Changing an antibody Fv against acyl-coenzyme A thioesterase 13

The target is acyl-coenzyme A thioesterase 13 isoform X2 from Schizophora: MFKVTGGGDGRCIGEFRVAKSHLNAAGTLHGGFIATIVDHVTSYALMSTDSHPGTSVDLRVSYMSPAKESDDVIVDATTLKVGKSLAFIDCVLRKKSDGTIIAKGGQTKYVNFKK

The starting heavy and light chains, each numbered sequentially, are: VH: EVQLVQSGRGLVRPGGSLRLSCAASGFTFSDYGMSWVRQGPGMGLEWVSTIGAISDFTYYVDSVKGRFTISRDNSKDTLFLHMTSLRAEDTAVYYCAKALIPSTFTQDYESWGQGTLVTVSS VL: DIVMTQSPSTLSASVGDRVTITCRASQSIWEFLAWYQQKPGKAPKLLMYKADNLHTGVPSRFSGSGSGTEFTLTISSLQTDDFATYYCQKTYYPPYTFGPGTKVEIK

Folding the sequences together gives this model.
């Protein structure tokens, strides 16, 4: 389960432990699940500003290292910019044990909605 | 058609533990986030915890963090709340609730269980 | 954390009255507000979602308005079935905080 452990001011930090249900057929953390985490945590980071949560324009994930069942993963998202129409948020997933980068990603969101 | 059937009442001493269950039917359980909402005697509604559709995310109100664990078994269409280190102020009716919109951050509760009374008393 | 408040805490009204209940958020929650009705001993029922959308099966005498920090629920002509407690709720991103409630009583 993903748990938020810190954040505010455009940042969201949390962690989860890799469970069997999160694995692909090769027994490593599923890339689609990672994308879901990136989407969720970057959106949560944006909501810690005074911005509308918006609509996804793009979602980016670069997969760098595998993670396995029972690994603890730290997820750290930071809002880079909130413009009039677009917001930009970055995200990094790391193994808690040694800091190895599992994935880097981010999201661009359309945020121009009436208050 | 949508039904959320909860476990029966619980009486527990302070420091004790209890596990609540909520059996779902009439919808694709694995598509929806699920929540627990409680209501103390004569009190308003208090959101307690939320779990994402595929157990991807869990969130808790600050007063229960570290003591309560939300979980689900999508193969049995069942939601759970494991409560430990219970206190008198946890005394409430606990409702399970189904989100209106599948697989989102949005928790508008369209369907509710019948409620389970939990009494924490010495 | 965002604090939700409601006014009035208690409202006395007669059948046929127009009733307006206000919910305020301490910071903007945009359109992400729901309204619930609860009768004693019963689970809450969803009335409105996204501030102004009527939930399926809810009578058309109920309406919602507002965005940002101030929201209203209006019952255009109060019926006997409408004497209940009404809660607002912030619905997007945790915590999914409820307001303290407004009790609508018979005058």
């Amino acid at each position: 389960m993903f748990k938020v452990t810190g954040g505010g001011d455009g940042r969201c930090i949390g962690e989860f432990r890799v469970a069997k249900s999160h694995l692909n057929a090769a027994g490593t953390l599923h890339g689609g699940f990672i994308a879901t985490i990136v989407d969720h945590v970057t959106s949560y980071a944006l909501m810690s500003t005074d911005s509308h949560p918006g609509t996804s324009v793009d979602l980016r994930v670069s997969y760098m290292s595998p993670a396995k069942e029972s690994d603890d993963v730290i997820v750290d998202a930071t809002t880079l910019k909130v413009g009039k129409s677009l917001a930009f948020i970055d995200c990094v997933l790391r193994k808690k044990s040694d800091g190895t980068i599992i994935a880097k990603g981010g999201q661009t969101k359309y945020v121009n909605f009436k208050k | 058609e949508v039904q959320l059937v909860q476990s029966g009442r619980g009486l527990v001493r302070p420091g004790g533990s209890l596990r609540l269950s909520c059996a779902a039917s009439g919808f694709t359980f694995s598509d929806y986030g699920m929540s627990w909402v409680r209501q103390g005697p004569g009190m308003g509604l208090e959101w307690v915890s939320t779990i994402g559709a595929i157990s991807d995310f869990t969130y808790y109100v600050d007063s229960v963090k570290g003591r309560f664990t939300i979980s689900r078994d999508n193969s049995k269409d069942t939601l759970f709340l494991h409560m430990t280190s219970l206190r008198a102020e946890d005394t409430a009716v606990y409702y399970c609730a189904k989100a209106l919109i599948p697989s989102t951050f949005t928790q508008d509760y369209e369907s509710w269980g019948q409620g389970t009374l939990v009494t924490v008393s010495s | 954390d965002i604090v939700m408040t409601q006014s009035p805490s208690t409202l006395s009204a007669s059948v046929g009255d127009r009733v307006t209940i206000t919910c305020r958020a301490s910071q903007s929650i945009w359109e992400f507000l729901a309204w619930y009705q609860q009768k004693p001993g019963k689970a809450p029922k969803l009335l409105m979602y996204k501030a102004d959308n009527l939930h399926t099966g809810v009578p058309s005498r109920f309406s919602g308005s507002g965005s940002g920090t101030e929201f209203t629920l209006t019952i255009s002509s109060l019926q006997t079935d409408d004497f209940a407690t009404y809660y607002c709720q912030k619905t997007y991103y945790p915590p999914y905080t409820f307001g303290p409630g407004t009790k609508v009583e018979i005058k």

All structures and binding changes here are computed predictions, not measurements.

The first variant carries heavy-chain T58E, in CDR-H2, where the threonine rests against target M1. The predicted result is a neutral change. Glutamate keeps the M1 contact, suggesting room for a longer, charged side chain but no benefit from it. The starting design remains the running best.

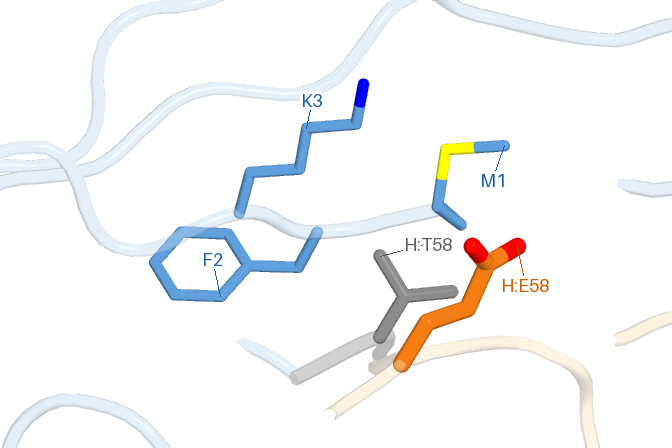
Heavy-chain T58E beside target M1, F2 and K3, with the old side chain gray, the new one orange and target residues blue. These views use one predicted model apiece and draw its polar contacts as dashes; the text goes by what most predictions agree on, which may be fewer bonds.

Heavy-chain D56I replaces a CDR-H2 aspartate that only grazes target M1, F2, F33, T36 and I37. The change is predicted to strengthen binding. Isoleucine packs against target M1, F2, F16, F33 and I37, and its backbone forms a hydrogen bond with that of F2. Nearby, heavy-chain I54 settles against target F33 and T36. Carboxylates are costly to bury among nonpolar groups, so a hydrophobic side chain probably suits this patch much better. D56I joins the running best.

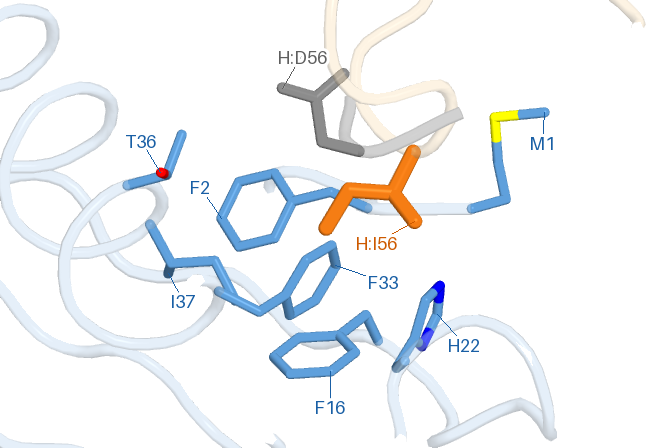
Heavy-chain D56I among target M1, F2, F16, H22, F33, T36 and I37.

Heavy-chain S55A removes the hydroxyl from a serine that now has no steady contact with the target. If the binder takes on S55A, its predicted engagement is about the same. Alanine makes no lasting contact either, so there is apparently little to gain or lose. The serine stays.

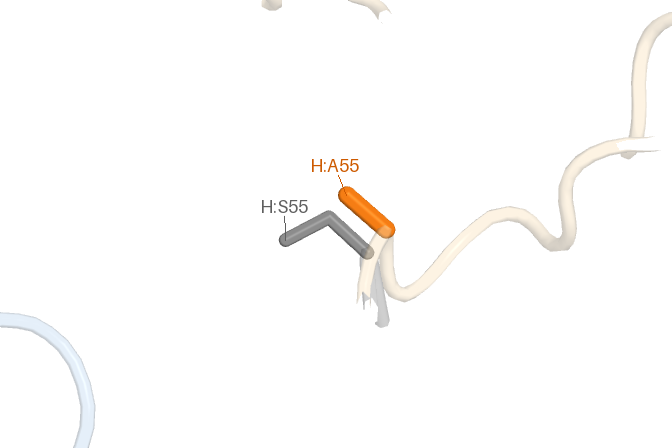
Heavy-chain S55A, with no target residue close enough to draw.

The next variant combines heavy-chain F57L and T58R with light-chain Y93F. Heavy-chain F57 packs against target F2, I37, H40 and V41, and T58 against target M1, while light-chain Y93, in CDR-L3, lies on target Y44 and M47. Swapping in all three gives a much weaker predicted binder, and none is kept. Leucine reaches only target T36 and H40, arginine hardly meets M1, and phenylalanine contacts S43, Y44 and M47. Heavy-chain I56 also loses its backbone hydrogen bond. Losing the ring at 57 is a plausible cause, though this variant cannot separate the changes.

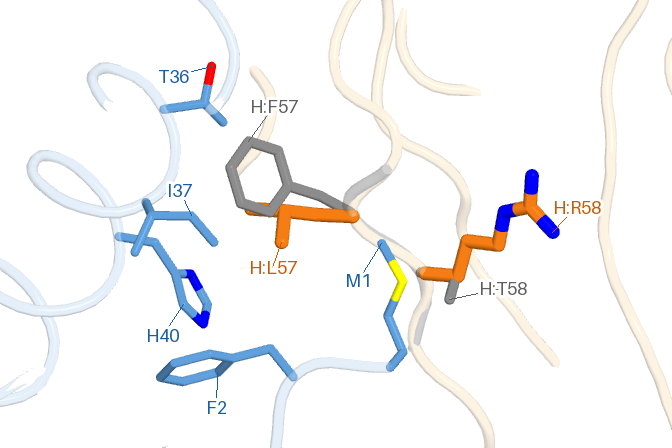
Heavy-chain F57L and T58R near target M1, F2, T36, I37 and H40, with the old binder overlaid on the new pose.

Heavy-chain I54L, I56V and F105Y are tried together. I54 touches target F33 and T36, I56 occupies the hydrophobic patch around target F2, and F105, in CDR-H3, lies against target H40, S43 and Y44. The prediction is a large setback, so the running best stands. Leucine retains only F33, valine keeps the backbone bond but packs only against F2 and F33, and tyrosine has no steady contact. Each substitution looks conservative, yet each sheds packing, and the losses may add up.

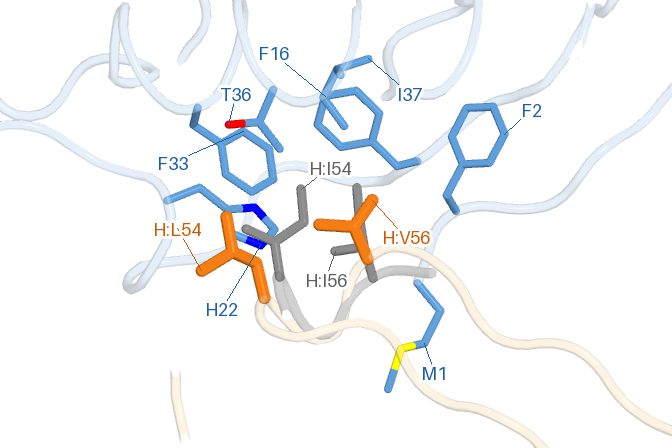
Heavy-chain I56V and I54L among target M1, F2, F16, H22, F33, T36 and I37.

Heavy-chain T104H alters a CDR-H3 threonine that leans on target H40. The change leaves predicted binding essentially unchanged and is not adopted. Histidine merely brushes target T36, D39 and H40, which suggests that the threonine's packing contributes little.

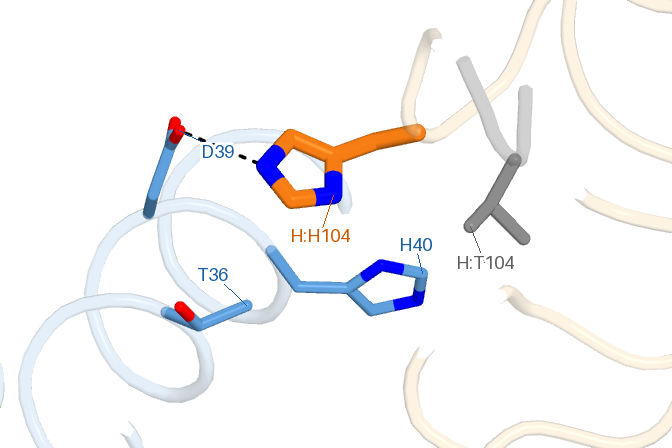
Heavy-chain T104H beside target T36, D39 and H40.

Heavy-chain S55A now comes with heavy-chain T58A and T106L. Of the old residues, only T58 has a steady contact, with target M1. If the binder takes on this set, its engagement is predicted to be enhanced. A55 skims target M1 and H22, A58 still packs against M1, and L106 makes no steady contact, so the contacts do not explain the gain. S55A was neutral alone, which points to the other changes or to the combination. All three enter the running best.

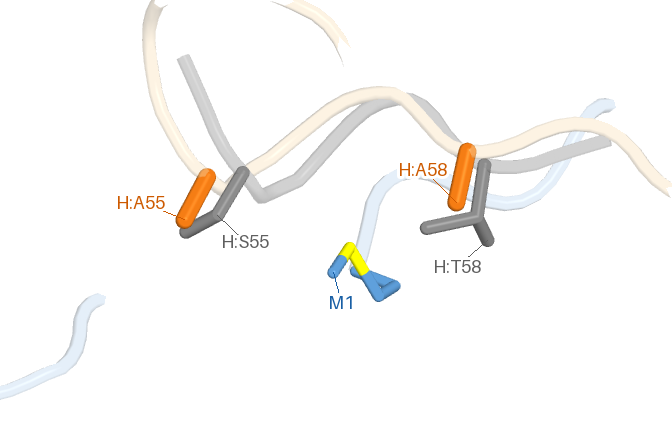
Heavy-chain T58A and S55A near target M1.

Heavy-chain F57I changes the ring that sits among target F2, I37, H40 and V41. Swapping in F57I is expected to leave a much weaker binder, and phenylalanine stays. Isoleucine holds only H40. Its neighbors suffer too: heavy-chain I54 leaves target F33 and T36, and I56 stops packing against target F2. Hydrophobicity alone is evidently insufficient. The broad, flat ring probably both spans this site and helps seat the rest of CDR-H2.

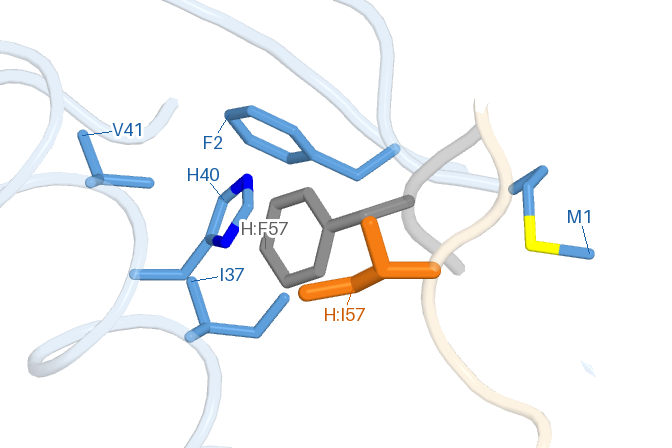
Heavy-chain F57I among target M1, F2, I37, H40 and V41.

Light-chain Y93K puts a flexible, charged residue in place of the tyrosine lying on target Y44 and M47. In the prediction, this is a neutral change. Lysine gives up Y44 but packs against M47 and forms a hydrogen bond to its backbone. The new bond may offset the lost ring contact. The running best keeps its tyrosine.

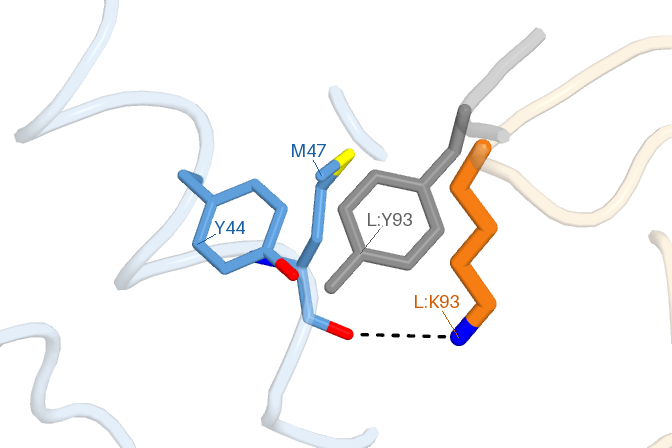
Light-chain Y93K beside target Y44 and M47.

Another variant joins heavy-chain A55L and F57P with light-chain Y92L. A55 lightly touches target M1 and H22, F57 fills its site by target I37 and V41, and Y92 packs against target M47 and P53. Together the changes greatly weaken predicted binding and are set aside. The pose shifts, with heavy-chain L55 taking over the backbone bond to target F2 from I56 and packing against target F2, F33, I37 and H40. Proline only grazes target Y44, and light-chain L92 keeps just P53. Proline lacks an aromatic ring and constrains the backbone, so it may force a rearrangement for which the new leucine contacts cannot compensate.

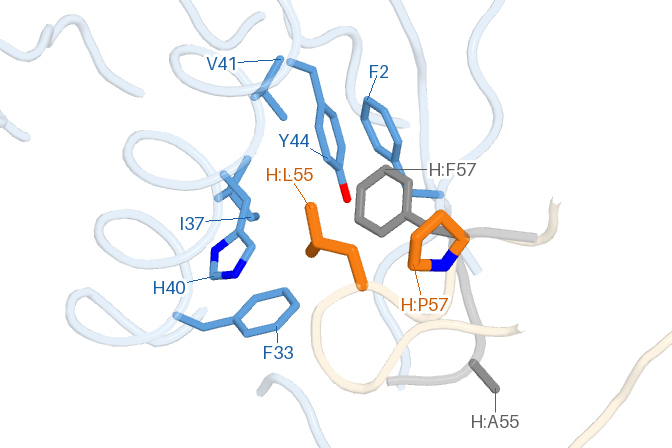
Heavy-chain A55L and F57P near target F2, F33, I37, H40, V41 and Y44, with the old binder overlaid on the new pose.

Heavy-chain I56V and F57Q are next combined with light-chain Y93V. I56 currently packs against target F2, F16, H22 and I37, F57 occupies the adjoining site, and Y93 covers target Y44 and M47. With these changes, predicted engagement is impaired, and the running best holds. The pose moves again. Heavy-chain V56 keeps the backbone bond but packs only against target M1, glutamine lies against target V4, and light-chain V93 retains only M47. Heavy-chain Y59 also loses its hydrogen bond to target H40. Smaller or more polar residues probably fill the hydrophobic patch poorly, though no single change can be blamed.

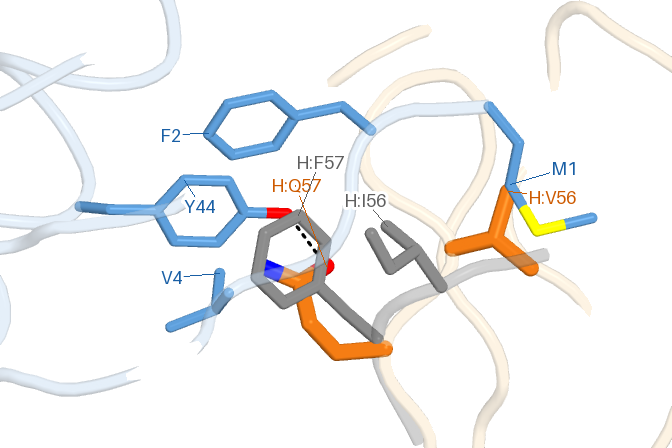
Heavy-chain I56V and F57Q near target M1, F2, V4 and Y44, with the old binder overlaid on the new pose.

Heavy-chain I56G removes the side chain that contacts target F2, F16, H22 and I37. Swapping in glycine leaves a weaker predicted binder, so isoleucine stays. Glycine scarcely reaches target M1 and F2, the backbone bond disappears, and heavy-chain F57 loses target V41. This suggests that the earlier benefit of D56I comes from filling the patch, beyond simply removing a charge.

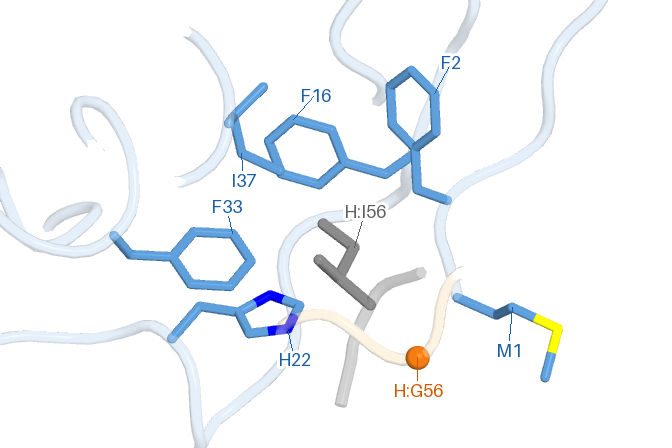
Heavy-chain I56G among target M1, F2, F16, H22, F33 and I37.

Heavy-chain A55G, F57L and F105L form the next variant. A55 has only glancing contacts, whereas F57 and F105 both press on target H40, with F57 also reaching F2, I37 and V41, and F105 reaching S43 and Y44. The predicted outcome is a large setback, and the changes are dropped. No reliable binding pose emerges, so new contacts cannot be assigned. Removing both rings may leave too little support on the target's helical surface, and glycine may loosen the loop.

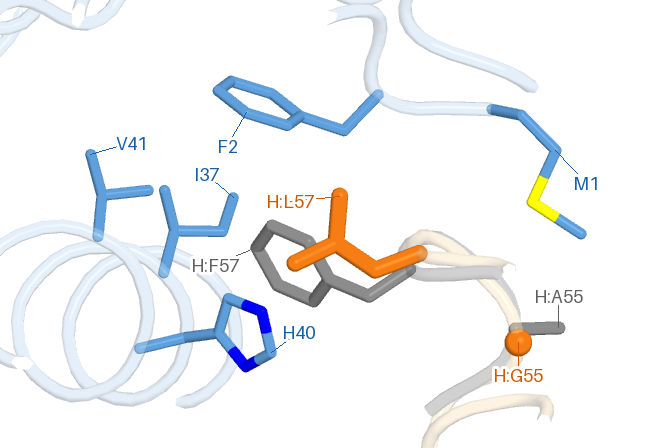
Heavy-chain F57L and A55G near target M1, F2, I37, H40 and V41, with the variant overlaid on the earlier design's pose.

Heavy-chain I54V shortens the residue touching target F33 and T36. Predicted binding stays about the same, and the running best is unchanged. Valine keeps both contacts, where leucine in the earlier combination kept only F33. Branching next to the backbone, shared by valine and isoleucine, may matter more here than length.

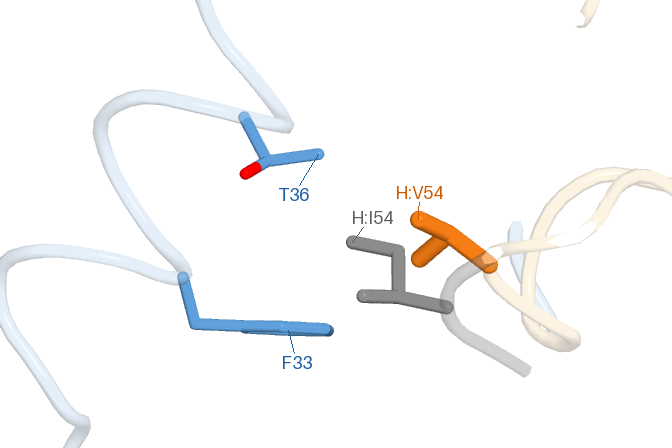
Heavy-chain I54V beside target F33 and T36.

Light-chain Y93F, this time alone, removes the hydroxyl from the ring on target Y44 and M47. If the binder takes on Y93F, its engagement is predicted to be greatly enhanced, and the change joins the running best. Phenylalanine keeps both contacts, and light-chain W30 gains one with target P53. The tyrosine has no hydrogen bond to the target in the preceding design, so deleting its hydroxyl may spare the cost of burying an unpaired polar group. Still, the contacts hardly explain so large a gain. The result also suggests that the heavy-chain changes caused the setback when Y93F accompanied F57L and T58R.

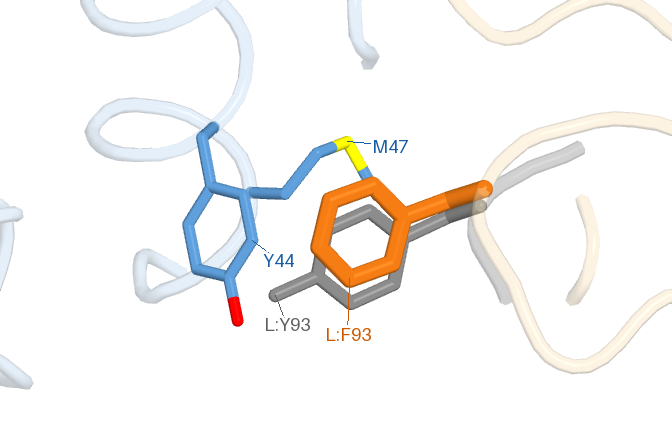
Light-chain Y93F beside target Y44 and M47.

The best design overall carries heavy-chain S55A, D56I, T58A and T106L with light-chain Y93F. It has a confidently modelled interface and is predicted to bind far better than the start.

Its sequence is: VH: EVQLVQSGRGLVRPGGSLRLSCAASGFTFSDYGMSWVRQGPGMGLEWVSTIGAIAIFAYYVDSVKGRFTISRDNSKDTLFLHMTSLRAEDTAVYYCAKALIPSTFLQDYESWGQGTLVTVSS VL: DIVMTQSPSTLSASVGDRVTITCRASQSIWEFLAWYQQKPGKAPKLLMYKADNLHTGVPSRFSGSGSGTEFTLTISSLQTDDFATYYCQKTYFPPYTFGPGTKVEIK

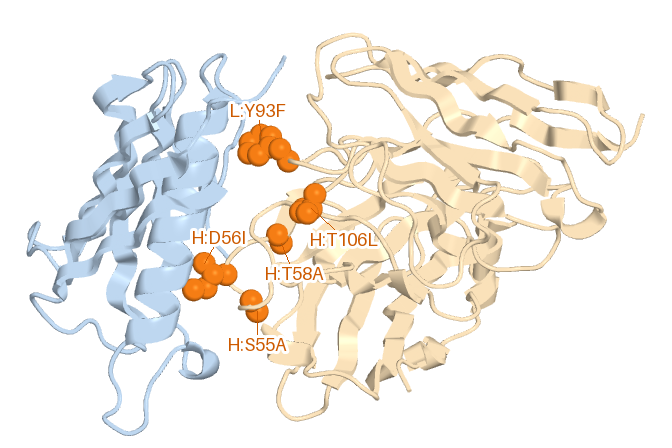
The final complex, with the target pale blue, the binder pale orange and side chains that differ from the start as orange spheres.

Against this target, the predictions favor a well-filled hydrophobic interface around CDR-H2. Heavy-chain 56 does best with isoleucine, packing against target F2, F16, H22 and I37 while its backbone bonds to F2. Heavy-chain 57 favors phenylalanine against target F2, I37, H40 and V41, and every variant replacing it fares worse. Heavy-chain 54 accepts isoleucine or valine against target F33 and T36. Light-chain 93 tolerates lysine but does best with phenylalanine on target Y44 and M47.

Other contacts appear worth preserving, though none is tested alone. Heavy-chain Y59 forms a hydrogen bond to target H40, and heavy-chain F105 covers target H40, S43 and Y44. Light-chain W30, E31, F32 and Y92 hold the target loop around H52 and P53, with E31 supplying a hydrogen bond to H52. Heavy-chain 55, 58 and 104 each tolerate the single change tried there. The predictions argue against aspartate or glycine at heavy-chain 56, against giving up the ring at heavy-chain 57, and against altering several well-packed residues at once, however conservative each change looks.